User: An arginine juts from a helix of the TfoX C-terminal domain-containing protein, where a nanobody meets it. How do substitutions affect this interface?

Target: MIGENERKAMLEAYSIGPKMIAYLEEIGIERLADLKGADAGEIAMRIDIAMGRKHMNRLGVAALENLIALANERSHDAL

Starting nanobody: QVQLQESGGGLVQAGGSLRLSCAASGTTDPIYIAGWYRQAPGKERELVAGINSRDITIYADSVKSRFTISRDNAKNTVYLQMNSLKPEDTAVYYCAALLRRNRRKLYWGQGTQVTVSS

Computed backbone of the complex, before any changes:
């Protein structure tokens, strides 16, 4: 379950909404930091498998890229 | 240490069949979701088949009706039955899985070669 602070941080990324956050929870992504260094296409494939259908399109992958970029930026700002 | 162990690859004539297996070892954590991926030389890795925690399956269009993914939870093992094989199915096949209690980490097997000759 993604906590309120992490949910707010994720929603700061361009094109990220509540449905994407729910998909990420389904595959065990609980914090923005869990996406550090991730590949958007790989995350999208995991979501499709978990949902049991081909759901993620080009816009969804682009939204994941934005969220991953935010995760990478936040890691650089820590320390 | 958690490991995914693939087996069942090899050389087969076009029209033939192979059954790939992927066993999770080094853990009591059951497989949550799993997929089979393949990569031919110079190509991007592609999802071939996936199975979720409710045994709902998805397939790439190129393998639909020819390939079947399944699982045996008692053995913590995932299978790919490949029928009516074609030369274009030639690739290294990888299994990948999320475990139920630690779904953040995607585990990958080392890959098994499948070669389909005409």
């Amino acid at each position: 379950m993604i906590g309120e602070n992490e949910r707010k941080a994720m929603l700061e990324a361009y094109s990220i909404g509540p449905k994407m956050i729910a998909y990420l929870e389904e595959i065990g992504i609980e914090r923005l930091a869990d996406l550090k260094g991730a590949d958007a296409g790989e995350i999208a494939m995991r979501i499709d498998i978990a949902m049991g259908r081909k759901h993620m399109n080009r816009l969804g992958v682009a939204a994941l890229e934005n969220l991953i970029a935010l995760a990478n930026e936040r890691s650089h700002d820590a320390l | 240490q958690v490991q995914l162990q693939e087996s069942g690859g090899g050389l087969v004539q076009a029209g033939g069949s192979l059954r790939l297996s992927c066993a999770a070892s080094g853990t009591t954590d059951p497989i949550y979701i799993a997929g089979w991926y393949r990569q031919a030389p110079g190509k991007e890795r592609e999802l071939v088949a996936g199975i979720n925690s409710r045994d709902i399956t998805i397939y790439a269009d190129s393998v639909k009706s020819r390939f079947t993914i399944s699982r045996d939870n008692a053995k913590n093992t995932v299978y790919l039955q490949m029928n009516s094989l074609k030369p274009e199915d030639t690739a290294v096949y990888y299994c990948a899985a999320l475990l139920r209690r630690n779904r953040r980490k995607l585990y990958w097997g080392q890959g098994t070669q499948v070669t389909v000759s005409s």

Reply: That arginine is target R46. All structures and binding effects here are computed, and only experiments could confirm them. Nanobody numbering is sequential, and each round is compared with the parent sequence, the best so far.

User: I'm tempted to drop D55G/L98N. Would I miss a better binder?

Reply: No, predicted binding declines. Position 55 in CDR2 makes no lasting contact either way. In CDR3, L98 packs against target I27, whereas polar asparagine only grazes it, probably weakening a hydrophobic contact.

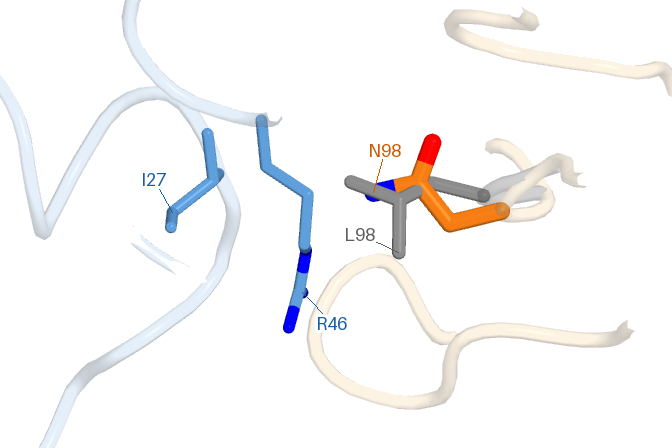
L98N near target I27 and R46, with the old side chain gray, the new orange and target residues blue. Each close-up shows one of several predicted models, with close polar atoms joined by dashes; the text goes by what most predictions agree on, which may be fewer bonds.

User: Is R103Y/L106E in CDR3 harmful or helpful?

Reply: Roughly neutral in the model, so the parent sequence stays. Position 103 trades a hydrogen bond to target E26's backbone for one to E30, plus packing on I27 and G28. E106 loses target E42 but forms a salt bridge with R46. Gains and losses may cancel.

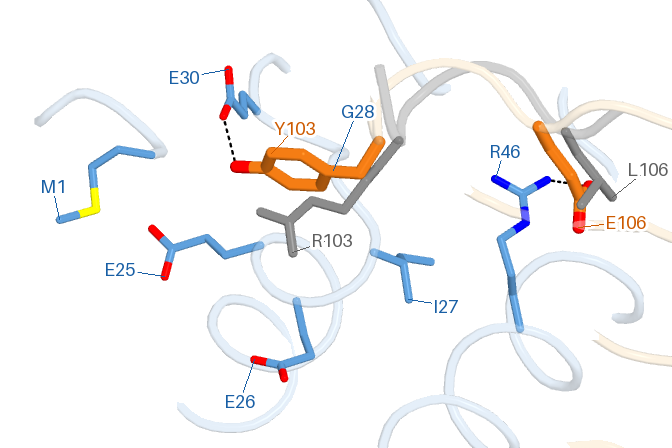
R103Y/L106E near target E26, I27, G28, E30 and R46.

User: Does L98I/R103S undermine the parent sequence?

Reply: Yes, predicted binding falls sharply, with no reliable pose. Isoleucine's branching may fit poorly against target I27, and serine may not reach E26.

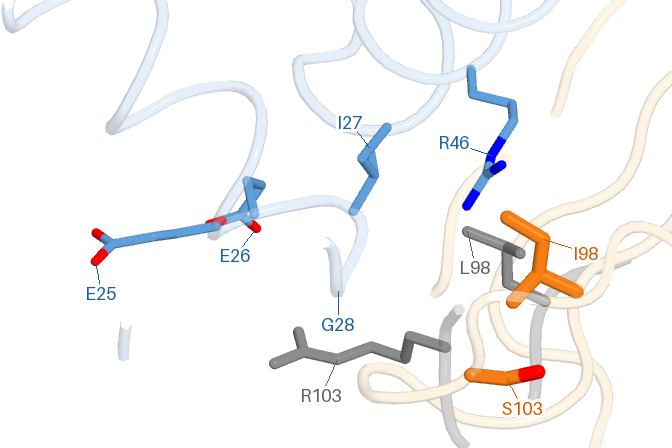
L98I/R103S near target E26, I27 and R46.

User: Would it bind better or worse after Y32N/N52F/I56L/Y59K?

Reply: Far worse, the model suggests, and no convincing complex emerges. In the parent sequence, CDR1's Y32 hydrogen-bonds to target E26 and CDR2's N52 to target A50's backbone. Shortening the first and making the second nonpolar could break both bonds.

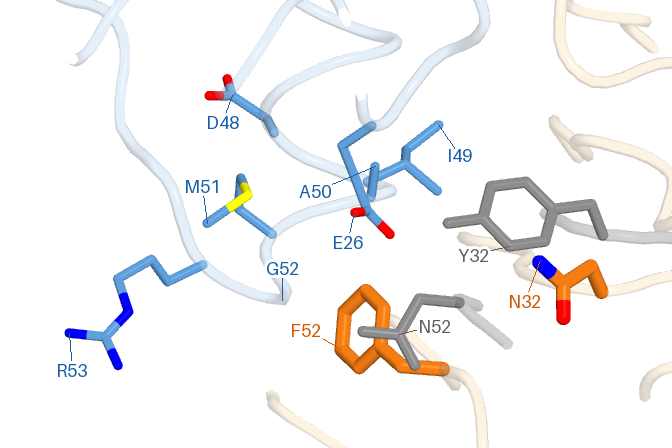
Y32N and N52F near target E26, A50 and M51.

User: Would skipping I33V/I58L/R103N/L106Y cost me a better binder?

Reply: No, expected binding drops. In CDR1, I33 rests on target R46, I49 and A50, while smaller valine merely brushes the last two. CDR2's L58 loses target I49, N103 loses the E26 bond, and Y106 loses E42. No single culprit stands out.

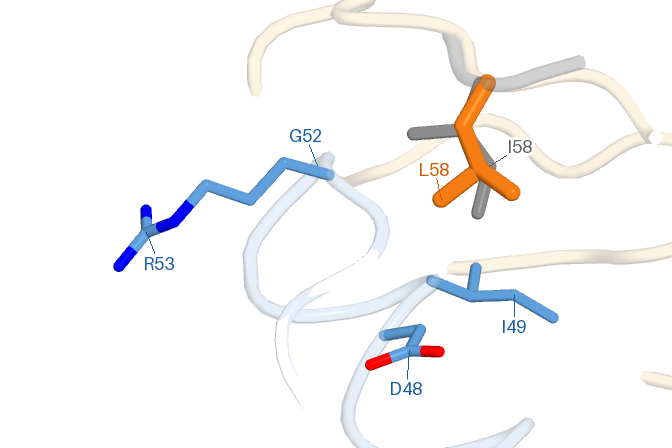
I58L near target D48, I49, G52 and R53.

User: Does L98W/R103N help or harm the complex?

Reply: It is predicted to do great harm, leaving no trustworthy pose. N103 still allows a pose in the previous round, so I suspect that bulky tryptophan crowds the space beside target I27.

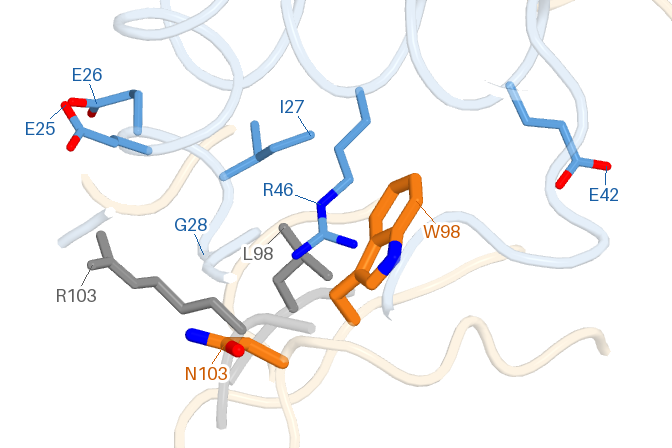
L98W/R103N near target E26, I27 and R46.

User: Does Y32D/Y59F erode what already works?

Reply: Yes, modelled binding weakens. CDR2's position 59 still bonds to target K54 through its backbone, which needs no tyrosine hydroxyl. The likelier cause is D32, which loses the bond to target E26 and may repel that acid.

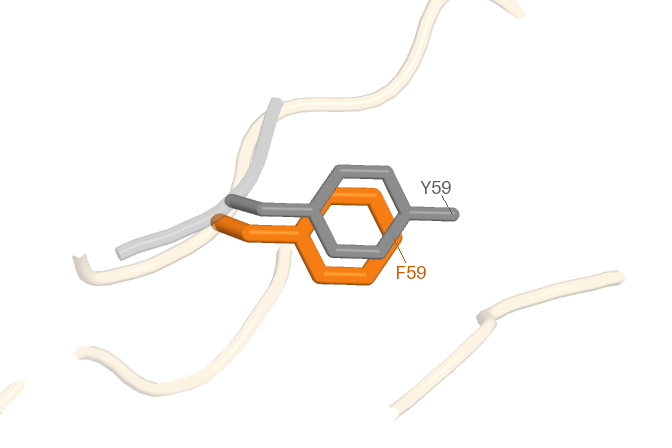
Y59F, with no target residue close enough to draw.

User: Better or worse with Y32A/N52D/R103I/L106Y?

Reply: Much worse by prediction, without a dependable pose. A32 and I103 lack polar side chains for target E26, and D52 probably cannot donate a hydrogen bond to target A50's backbone.

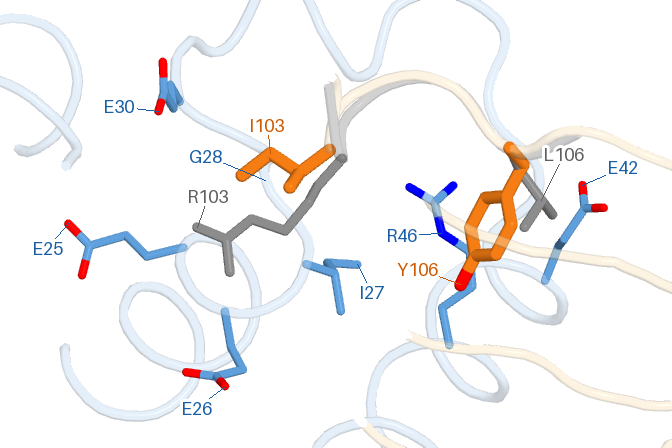
R103I and L106Y near target E26, I27, E42 and R46, laid onto the earlier pose.

User: Would I miss out by dropping G50N/I58D/R103K/L106Y?

Reply: No, predicted binding declines steeply and the pose is uncertain. Aspartate puts negative charge where I58 packs against target D48 and I49, a plausible mismatch, though the other substitutions could contribute.

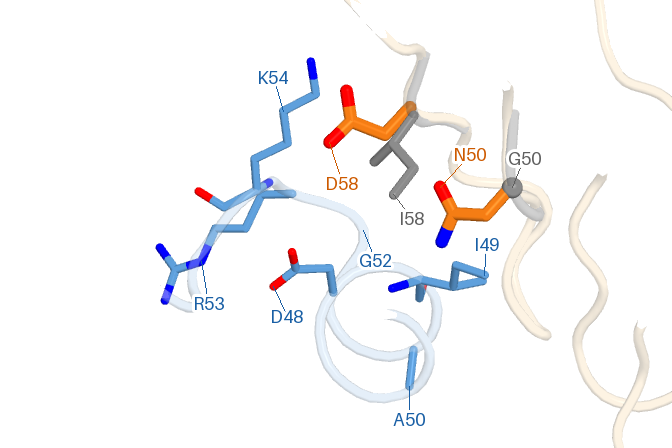
G50N and I58D near target D48, I49, G52 and R53, laid onto the earlier pose.

User: Is I33G/R104H harmful or helpful?

Reply: Helpful in the model, and it becomes the parent sequence. G33 gives up most of isoleucine's packing. CDR3's position 104 loses its salt bridge with target D34, but its backbone now bonds to target I27 and R46. Binder N52 switches to target M51, and framework L47 meets target K54. Removing bulk may let the nanobody settle differently.

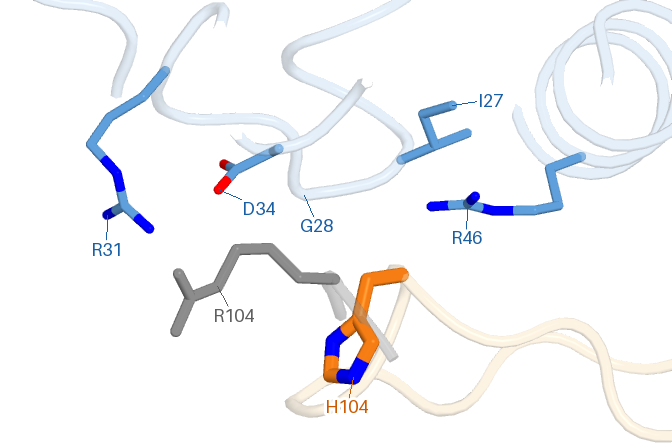
R104H near target I27, G28, D34 and R46.

User: Does G33I/I58T/H104T/K105P undermine that?

Reply: Yes, expected binding falls and the pose shifts. I33 regains its old packing, but T104 loses the backbone bonds, T58 loses target R53 and K54, and binder Y32 no longer bonds to target E26.

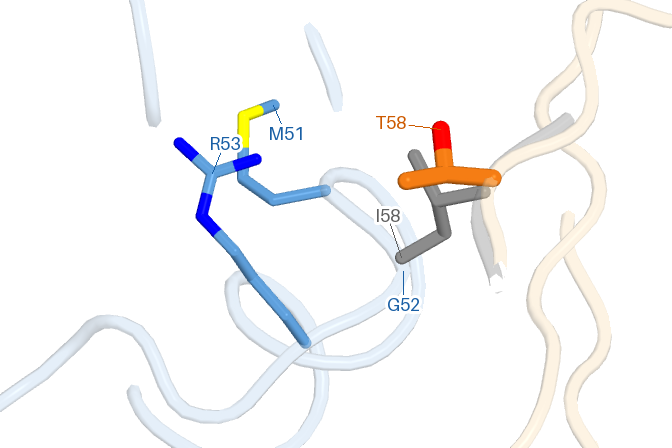
I58T near target M51, G52 and R53, with the old binder laid onto the new pose.

User: Would binding be better or worse after N52Y/A96I?

Reply: Far worse, according to the model, with no credible pose. Binder N52 lies against target M51 and G52, and CDR3's A96 skims target I49. Larger side chains may not fit there.

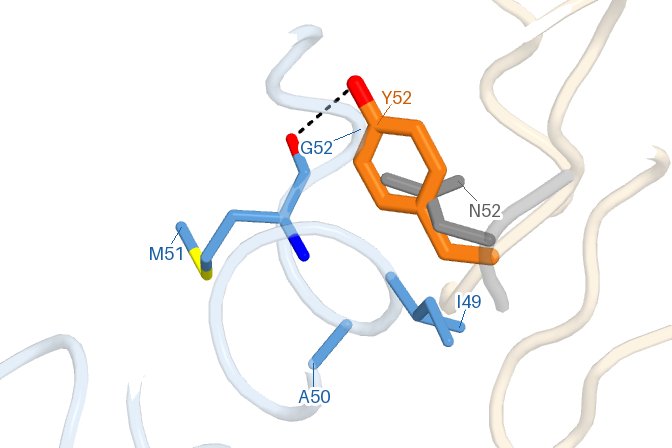
N52Y near target I49, A50, M51 and G52.

User: I'd set Y32H/A34L/I58G/R103V aside. Am I losing a better binder?

Reply: No, computed binding declines. Neither H32 nor V103 bonds to target E26. G58 makes a backbone bond to target G52 but loses its packing, and framework D61 loses its salt bridge with target K54. Both ends of the interface seem to loosen.

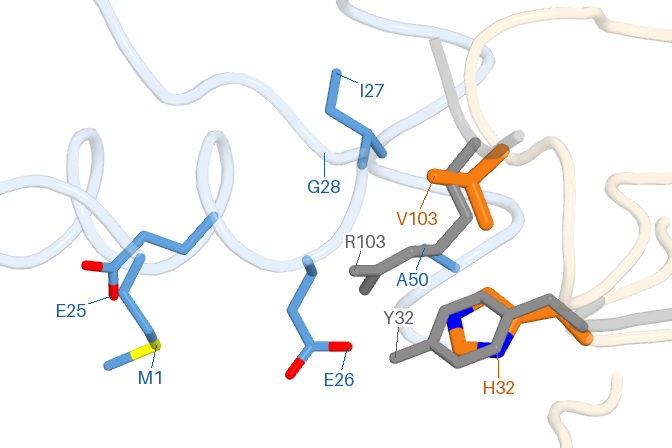
Y32H and R103V near target E26, I27 and A50.

User: Does D29S/I58T/L98D/K105P harm or help?

Reply: The predicted harm is large, and no clear pose remains. L98 now packs against target R46, I49 and A50, a largely hydrophobic setting that probably disfavors aspartate. T58 and P105 allow a pose in an earlier round, adding to that suspicion.

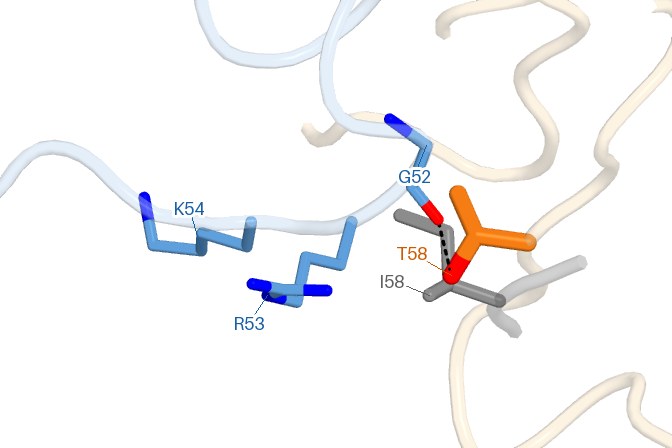
I58T near target G52, R53 and K54.

User: Does G50N/I51L/I58S/Y59H in CDR2 undercut the parent sequence?

Reply: No, it improves predicted binding and is carried forward. Unlike glycine, N50 reaches the target, packing on G52 and bonding to R53's backbone. S58 bonds to target G52's backbone while still packing on R53 and K54. L51 changes little, and H59 loses the bond to target K54. Small polar side chains seem to suit this loop's accessible backbone, so N50 alone is unlikely to explain its earlier poor showing.

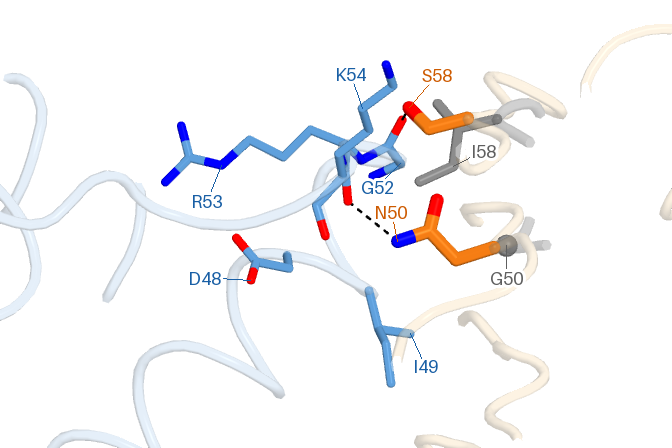
G50N and I58S near target G52, R53 and K54.

User: Better or worse after G35A/L106S?

Reply: Worse, in the prediction. CDR1's A35 gains packing on target I49, but L106 spans target M45, R46 and I49, whereas serine keeps only R46. The lost hydrophobic cover probably outweighs the gain.

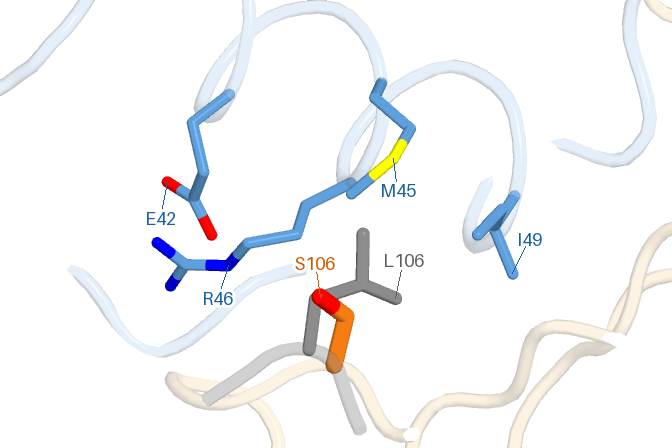
L106S near target M45, R46 and I49.

User: If I drop N52S/H104K, do I miss a better binder?

Reply: Yes, it is predicted to bind better and becomes the parent sequence. K104 restores the salt bridge with target D34 while keeping its backbone bond to R46. S52 gives up asparagine's hydrogen bonds and just packs on target M51, while binder S58 gains a bond to target R53's backbone. Charge pairing may help, but neither substitution is tested alone.

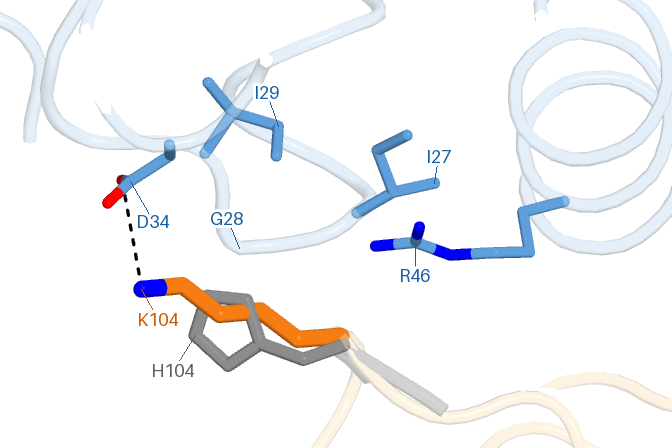
H104K near target G28, D34 and R46.

User: Which design is best overall?

Reply: This last one, carrying I33G/G50N/I51L/N52S/I58S/Y59H/R104K. Its predicted binding is far better than the starting nanobody's, with a confidently modelled interface.

Final nanobody: QVQLQESGGGLVQAGGSLRLSCAASGTTDPIYGAGWYRQAPGKERELVANLSSRDITSHADSVKSRFTISRDNAKNTVYLQMNSLKPEDTAVYYCAALLRRNRKKLYWGQGTQVTVSS

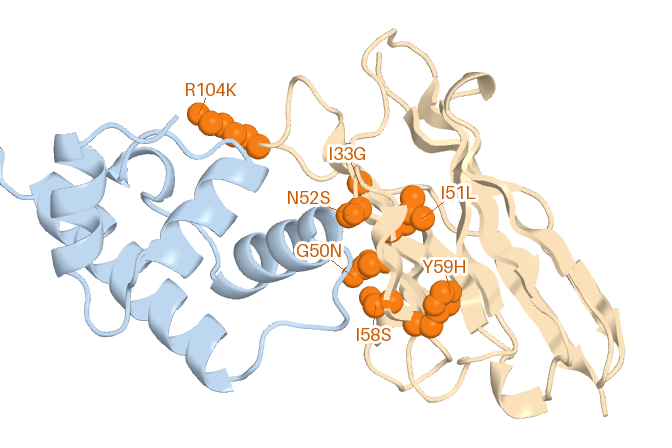
The final complex, with the target pale blue, the binder pale orange and side chains that differ from the start as orange spheres.

User: So what does this target want?

Reply: The predictions favor hydrophobic cover for the target's M45 to A50 helical face, from binder L98 and L106, with framework Y37 and W108 on M45. They favor hydrogen-bond donors for target E26, from binder Y32 and R103, and complementary charges, with binder K104 meeting target D34 and binder D61 meeting target K54. Along the target's G52 to K54 loop, small polar N50 and S58 bond to the backbone, and glycine at binder position 33 accompanies the better designs.

They disfavor replacing binder L98 or Y32, aromatics at position 52, aspartate at 58 and serine at 106, although glutamate at 106 is tolerated alongside R103Y. Since these substitutions all come in combinations, each preference remains an inference.